The target is an ACT domain-containing protein from Rubricoccaceae, possibly a single domain of it.

Target sequence: MRSVAASFDDGPAPDVTRFVVTAYGRDTPGVLAAVSTELADMGVNILDVSQKVLQGYFTIVLFADLPAGTVEFGTVRQRLQARGEALGARVLAQHEELFQAMHRP

Starting nanobody, numbered sequentially along the chain: QVQLVESGGGSVQAGGSLRLSCAASGSDFRILNSGWYRQAPGKQRELVAAINSKGYTKYADFVKGRFTISRDNAKNTVYLQMNSLKPEDTAVYYCKALIVVLDDGGDVEYYWGQGTQVTVSS

Predicted complex (target, then binder):
Amino acid sequence: MRSVAASFDDGPAPDVTRFVVTAYGRDTPGVLAAVSTELADMGVNILDVSQKVLQGYFTIVLFADLPAGTVEFGTVRQRLQARGEALGARVLAQHEELFQAMHRP
Amino acid sequence: QVQLVESGGGSVQAGGSLRLSCAASGSDFRILNSGWYRQAPGKQRELVAAINSKGYTKYADFVKGRFTISRDNAKNTVYLQMNSLKPEDTAVYYCKALIVVLDDGGDVEYYWGQGTQVTVSS
Repeated sequence: MRSVAASFDDGPAPDVTRFVVTAYGRDTPGVLAAVSTELADMGVNILDVSQKVLQGYFTIVLFADLPAGTVEFGTVRQRLQARGEALGARVLAQHEELFQAMHRP
Repeated sequence: QVQLVESGGGSVQAGGSLRLSCAASGSDFRILNSGWYRQAPGKQRELVAAINSKGYTKYADFVKGRFTISRDNAKNTVYLQMNSLKPEDTAVYYCKALIVVLDDGGDVEYYWGQGTQVTVSS
């Protein structure tokens, strides 16, 4: 069941960096909550989240905005990576532009 | 498991002010993002204002500095101070929040309140 609105964004935000978080690993409870909480603690706006569990493994795809003047994107990437390692998960953060290039047919 | 309840709506004359409140209740949760939406009769629901856990705010263009969103994390409450109200602000105002529920495997979901009516007469 998909909500009527998947995010709090209703238009262009000139001072934000749009990025995508992908995470995967063995199915361990609480990874989505941990990643989401870490992002919120950094001031990131979570726009949309998807999690799937298949054969004891999980995958998360999360779209987000990083408002200007909060933290550097490199810091976001490093903190998420460290959080993932603590939970036995691989967590990557990529600029939306790179993610879009990977999804072109 | 988590409920959002809006309050503070009512009827005012144009130019007046109202303060809306949205209180979240439940066990073992944390609000990540929150905001206010409104829906006038015959129109689609539209974003009014949003605020994240660090206080970064975003406002719809029609707000034009008249409304201020804020949050009190200790009370799990989000506020919308509405000043210089106009008849076109008449709508049902809804609270929306992205919430992590910590005692259920850490689910992350959007929640909506039931809405509070704001009526602005000329």

All structures and effects on binding are computed estimates, and none has been tested by experiment.

Round 1 applies S34Y+K54Y+Y110I to the starting nanobody, which serves as the working design. Binder S34 (CDR1) grazes target F8, while K54 (CDR2) lies against target D41 and G43 and hydrogen-bonds to the D41 backbone. Binder Y110 (CDR3) rests on target F8 and hydrogen-bonds to the target L47 backbone. With these mutations, predicted binding suffers greatly. No reliable complex emerges, so the damage cannot be traced to one position, and all three are dropped.

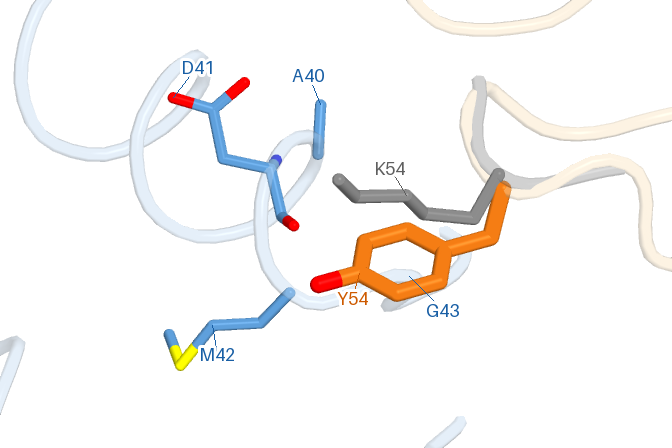
K54Y overlaid on the earlier pose near target D41 and G43, with the old side chain gray, the new one orange and target residues blue. The close-ups each come from a single predicted structure, whose polar contacts are dashed; some don't hold up in repeat predictions, and the text doesn't count them.

Round 2 tests G35E+V108T. Binder G35 (CDR1) brushes target F8, and V108 (CDR3) sits against target L32. The pair has a roughly neutral influence on predicted binding. In a shifted pose, E35 finds no lasting partner, while T108 keeps the contact with target L32 and also touches and hydrogen-bonds to target S36. Threonine resembles valine in size and branching, which probably lets it fit the same spot. The working design is unchanged.

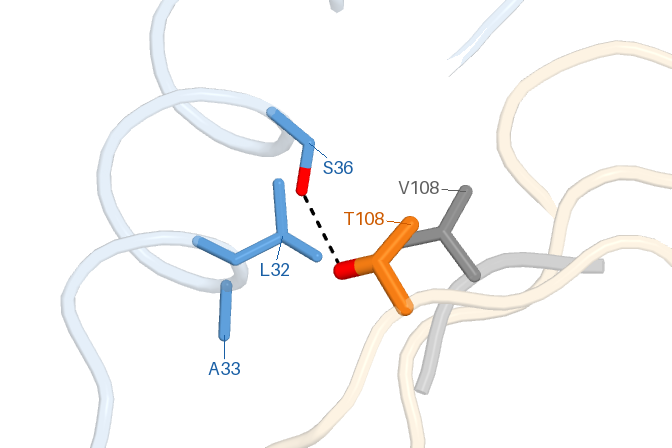
V108T beside target L32, A33 and S36.

Round 3 introduces A97M in CDR3, where the alanine only skims target F8. The variant is predicted to be affinity-lowering. M97 makes no persistent contact with the target, and binder K58 now lies close to target R18. The longer side chain thus adds nothing to the interface, and repulsion between those positive charges may contribute to the loss. A97 stays.

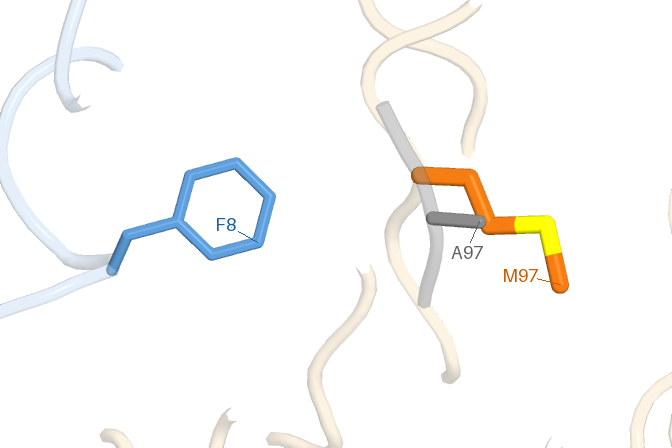
A97M near target F8.

Round 4 combines N33D+S53L. Binder N33 (CDR1) touches target F8 and hydrogen-bonds to the target I46 backbone, and S53 (CDR2) hydrogen-bonds to the target A40 backbone. With both installed, the nanobody is expected to be a far inferior binder, and it cannot be placed with confidence. Aspartate lacks the amide donor of asparagine, and leucine replaces a small hydroxyl with bulk, so either could be responsible. Neither is kept.

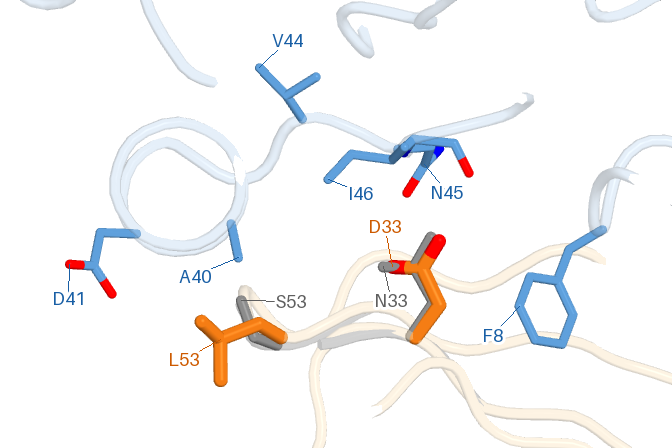
N33D+S53L overlaid on the earlier pose, with target F8, A40, N45 and I46.

Round 5 makes S34I+V108W, replacing the binder serine at the fringe of target F8 and the valine that leans on target L32. Here modeled binding suffers severely, and the complex has no trustworthy arrangement. Both side chains grow, so crowding is a plausible cause, although their effects cannot be separated. The pair is discarded.

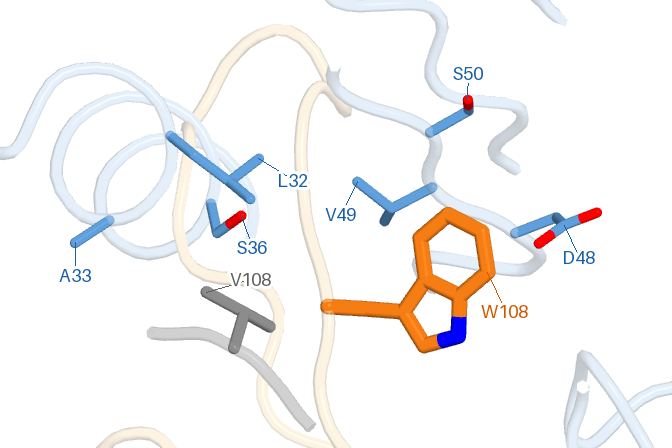
V108W overlaid on the earlier pose, near target L32, A33, S36 and V49.

Round 6 tests K58R in CDR2. The lysine forms a salt bridge with target D9 and a hydrogen bond to the target G11 backbone. This mutation is predicted to favor binding. R58 forms its salt bridge with target D65 instead. Arginine keeps the positive charge but spreads it over a longer, flat-ended side chain, which may suit it to this other carboxylate. K58R enters the working design.

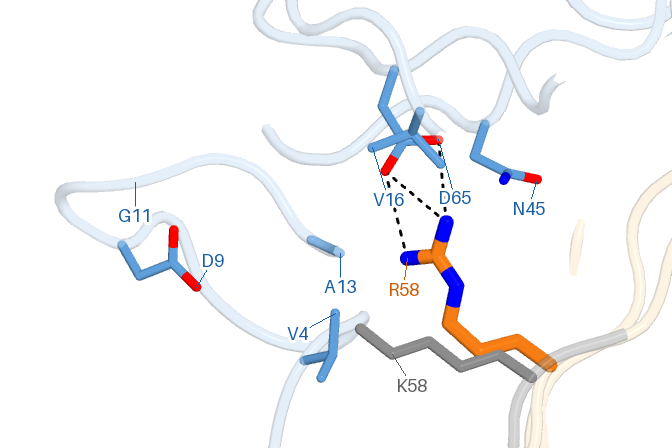
K58R with target D9, G11 and D65.

Round 7 pairs the reversion R58K with Y110W. Binder R58 is salt-bridged to target D65, and in the current model Y110 hydrogen-bonds to the target I46 backbone. The variant is computed to be roughly affinity-preserving. The nanobody moves somewhat, leaving K58 in faint contact with target D65 and W110 just reaching target I46, L47 and D48. These looser contacts do not explain the even result. The working design retains R58 and Y110.

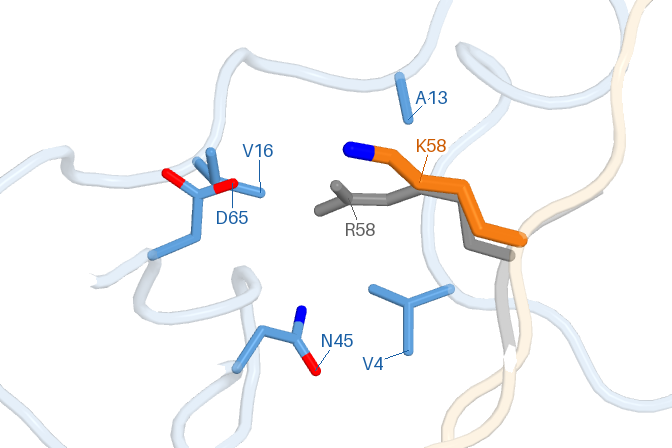
R58K near target N45 and D65.

Round 8 introduces N52R in CDR2. The asparagine hydrogen-bonds to the target G43 backbone and to target N45, against which it also rests. With N52R installed, the nanobody is predicted to be a much poorer binder, and no dependable pose is found. A short amide can both donate and accept hydrogen bonds at close range, whereas arginine is probably too long to reproduce that geometry. N52 is retained.

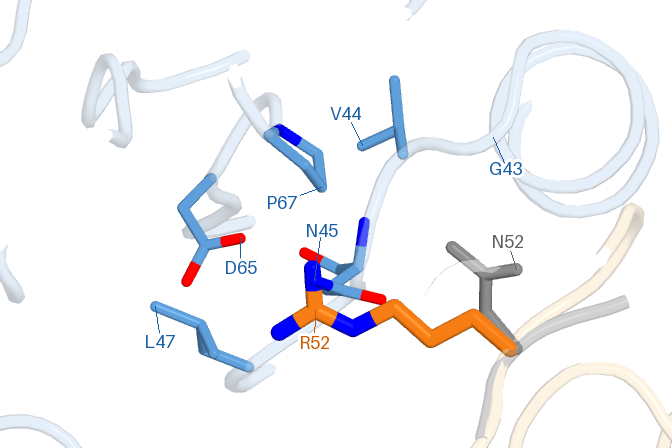
N52R overlaid on the earlier pose, near target G43, V44 and N45.

Round 9 applies R30V+V108F+Y110K. Binder R30 (CDR1) forms a salt bridge with target D41, V108 now nestles against target L32, A33 and S36, and Y110 bonds to the target I46 backbone. For this combination, expected binding falls sharply, and the placement is too uncertain to assign contacts. Losing the charge pair, enlarging position 108 and exchanging a ring for a charge at 110 could each do harm. None is carried forward.

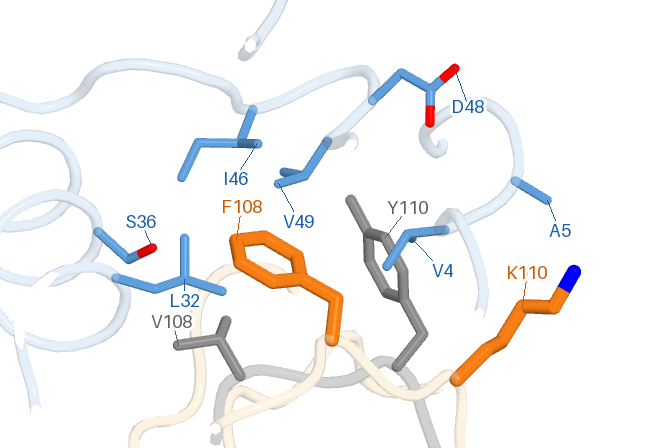
V108F+Y110K with target L32, S36, I46 and D48.

Round 10 makes S53A+R58S+V108G. The original binder residues supply, respectively, the hydrogen bond to the target A40 backbone, the salt bridge to target D65 and the contact with target L32, A33 and S36. Together these mutations strongly disfavor binding in the prediction, which yields no credible complex. Trimming three side chains at once may remove too much of the interface, but this does not show that each mutation is harmful. The set is rejected.

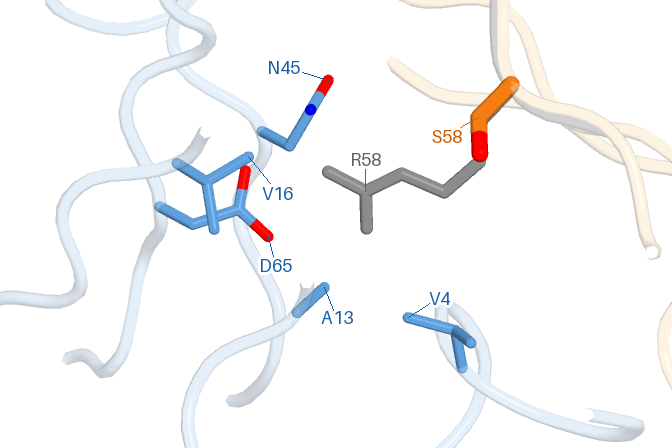
R58S overlaid on the earlier pose, near target N45 and D65.

Round 11 tests S53A+Y110F, removing a hydroxyl from each of two binder residues that hydrogen-bond to the target backbone, at A40 and I46 respectively. The variant is predicted to be strongly affinity-enhancing. The pose adjusts, with A53 resting on target A40 and F110 against target L47 and D48. Nonpolar contact may serve these sites better than hydroxyls, which must shed water to bind, though the credit cannot be divided. Alanine at 53 was evidently not enough by itself to account for round 10. Both mutations join the working design.

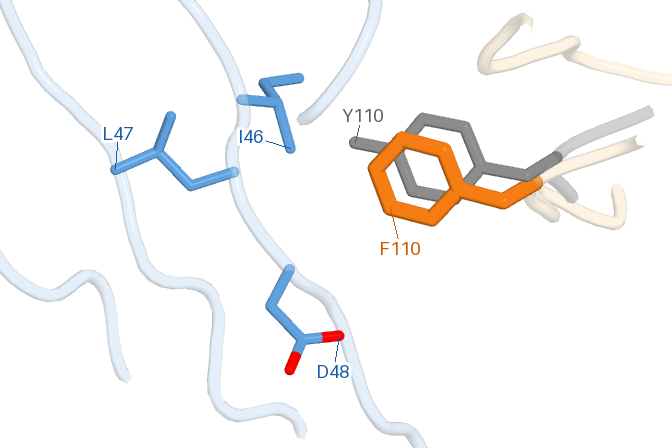
Y110F beside target I46, L47 and D48.

Round 12 combines A53I+G106Y. Binder A53 contacts target A40, and G106 (CDR3) lightly touches target A33. With this pair installed, the nanobody is expected to be an inferior binder. I53 still meets target A40, and Y106 lies against target G30. Isoleucine gains no new partner for its bulk, and replacing glycine may restrict the loop, so either could explain the decline. The working design stands.

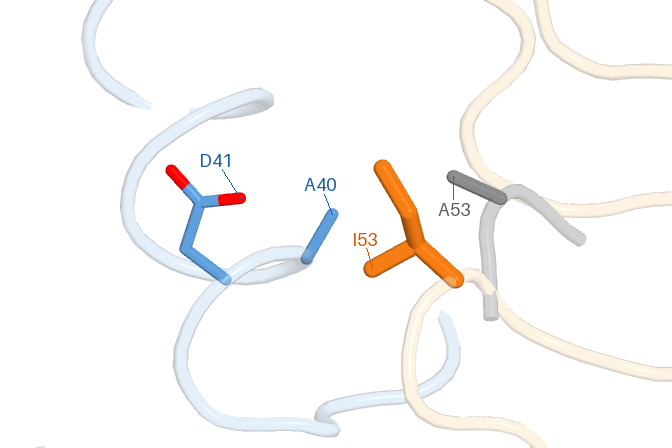
A53I next to target A40 and D41.

Round 13 introduces F29L+K54V+D107T. Binder F29 (CDR1) and D107 (CDR3) have no stable contact with the target, while K54 lies along target D41 and G43. On this set of mutations, predicted binding improves. The nanobody repositions, V54 retains the contacts with target D41 and G43, and L29 and T107 still do not engage the target. A compact nonpolar group seems sufficient at 54, but the unchanged partners do not explain the gain, which could also arise indirectly from the other two mutations. All three are adopted.

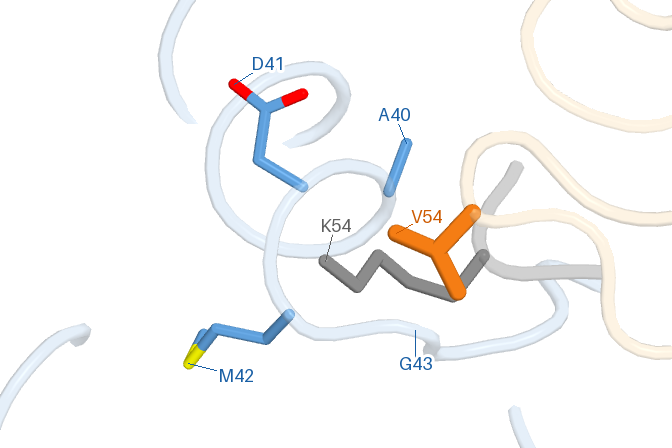
K54V beside target D41 and G43.

Round 14 tests N33G+V108F. Binder N33 hydrogen-bonds to the target I46 backbone, and V108 fits against target L32, A33 and S36. The pair is predicted to disfavor binding heavily. In the displaced complex, G33 has no consistent contact, and F108 touches target L32, S36 and V49. Binder V100 picks up target A33, and binder G105 forms a backbone-to-backbone hydrogen bond with target G30. These additions apparently fail to offset the lost asparagine bond, the larger residue at 108, or both. Neither mutation is kept.

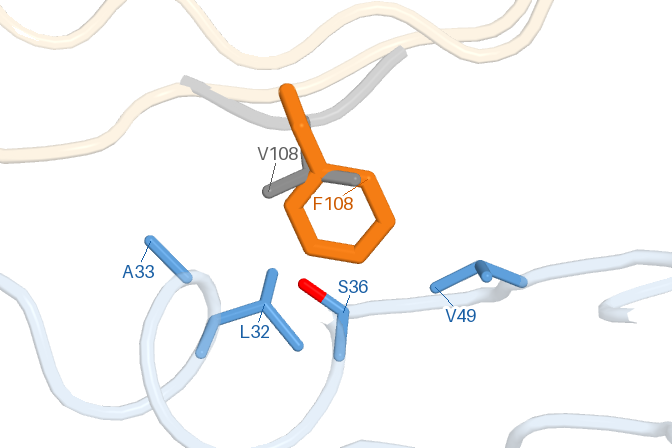
V108F with target L32, A33, S36 and V49.

Round 15 applies L32Y+S34L+G106Y. Binder L32 (CDR1) lies on target S36 and A40, while S34 and G106 make glancing contact with target F8 and A33, respectively. The variant is computed to be strongly affinity-lowering. The nanobody adopts a different pose, in which Y32 has no regular partner and L34 and Y106 merely brush target M102 and R104, respectively. One or more of the larger side chains probably cannot fit the previous arrangement. The set is dropped.

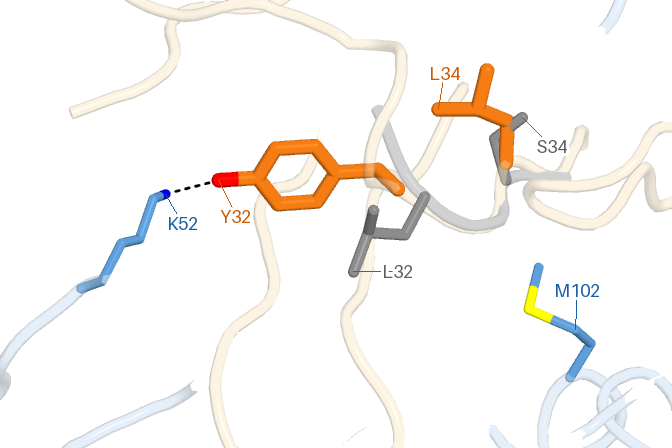
L32Y+S34L with the old binder overlaid on the new pose, near target K52 and M102.

Round 16 makes A53P, at the binder alanine that rests on target A40. With proline installed, the nanobody is predicted to be a weaker binder. P53 keeps that contact, binder N33 and V100 gain contacts with target N45 and A33, respectively, and binder G105 bonds backbone to backbone with target G30. The contacts do not account for the loss, but proline removes a backbone NH and may strain the CDR2 turn. A53 stays.

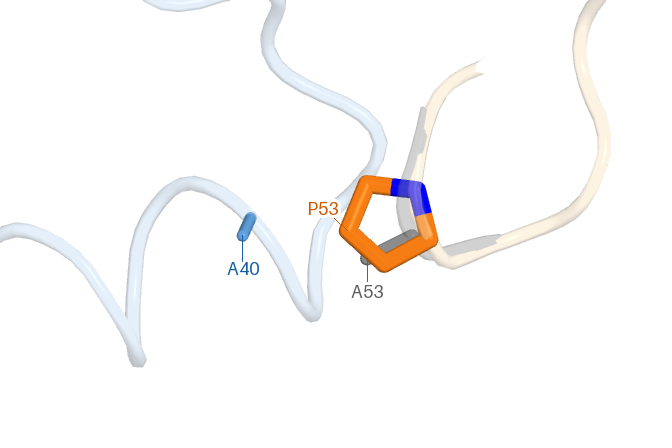
A53P against target A40.

Round 17 introduces N52Y, replacing the binder asparagine that hydrogen-bonds to the target G43 backbone and to target N45. Modeled binding suffers greatly. Y52 lies against target V44, N45 and P67 without those hydrogen bonds, while binder N33 gains one to target N45. Taken with N52R, this suggests that a larger side chain cannot substitute for the closely fitted amide. The mutation is not adopted.

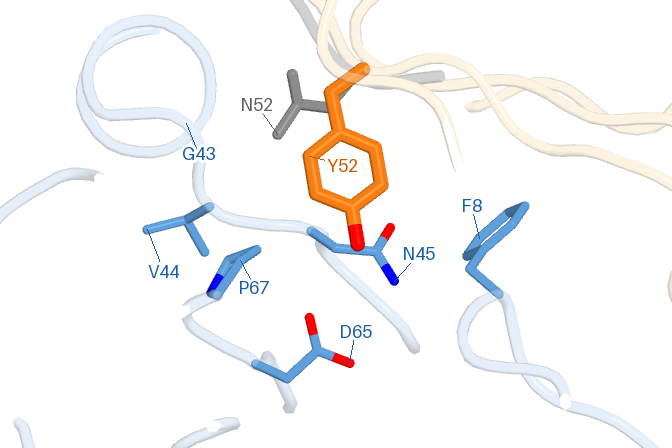
N52Y with target G43, V44, N45 and P67.

The best design overall is the working design from round 13, carrying F29L+S53A+K54V+K58R+D107T+Y110F. It is predicted to bind far better than the starting nanobody, with a confidently modeled interface.

Final sequence: QVQLVESGGGSVQAGGSLRLSCAASGSDLRILNSGWYRQAPGKQRELVAAINAVGYTRYADFVKGRFTISRDNAKNTVYLQMNSLKPEDTAVYYCKALIVVLDDGGTVEFYWGQGTQVTVSS

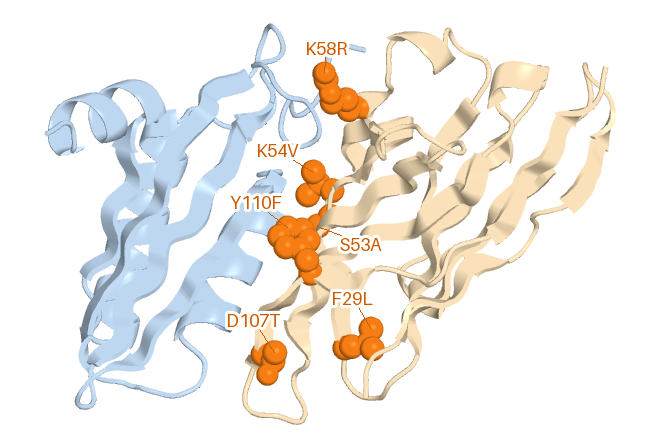
The whole final complex, with the target pale blue, the binder pale orange and side chains that differ from the start as orange spheres.

The predictions favor a binder that covers the target helix from L32 to D41 with modestly sized nonpolar side chains. Binder V108 meets target L32, A33 and S36, binder L32 meets target S36 and A40, A53 meets target A40, and V54 meets target D41 and G43. Along the neighboring target strand, binder L98 and F110 cover I46 and L47. Binder Y56 rests on target P67 and T70 and hydrogen-bonds to the G69 backbone, while binder L47 and A50 contact target F8.

Among the polar positions, the predictions most clearly favor asparagine at binder 52, bonded to target G43 and N45. The final model also retains binder N33 against the target I46 backbone and the salt bridge from binder R30 to target D41, although neither was changed alone. Arginine at 58 is favored when introduced, but its salt bridge to target D65 is not among the final contacts.

The single mutations that the predictions advise against are arginine or tyrosine at binder 52, proline at 53 and methionine at 97. Added bulk at 32, 34, 53, 106 or 108, loss of N33 or R30, glycine at 108, and isoleucine or lysine at 110 also accompany weaker predicted binding, but only in combinations, so those cautions are less certain.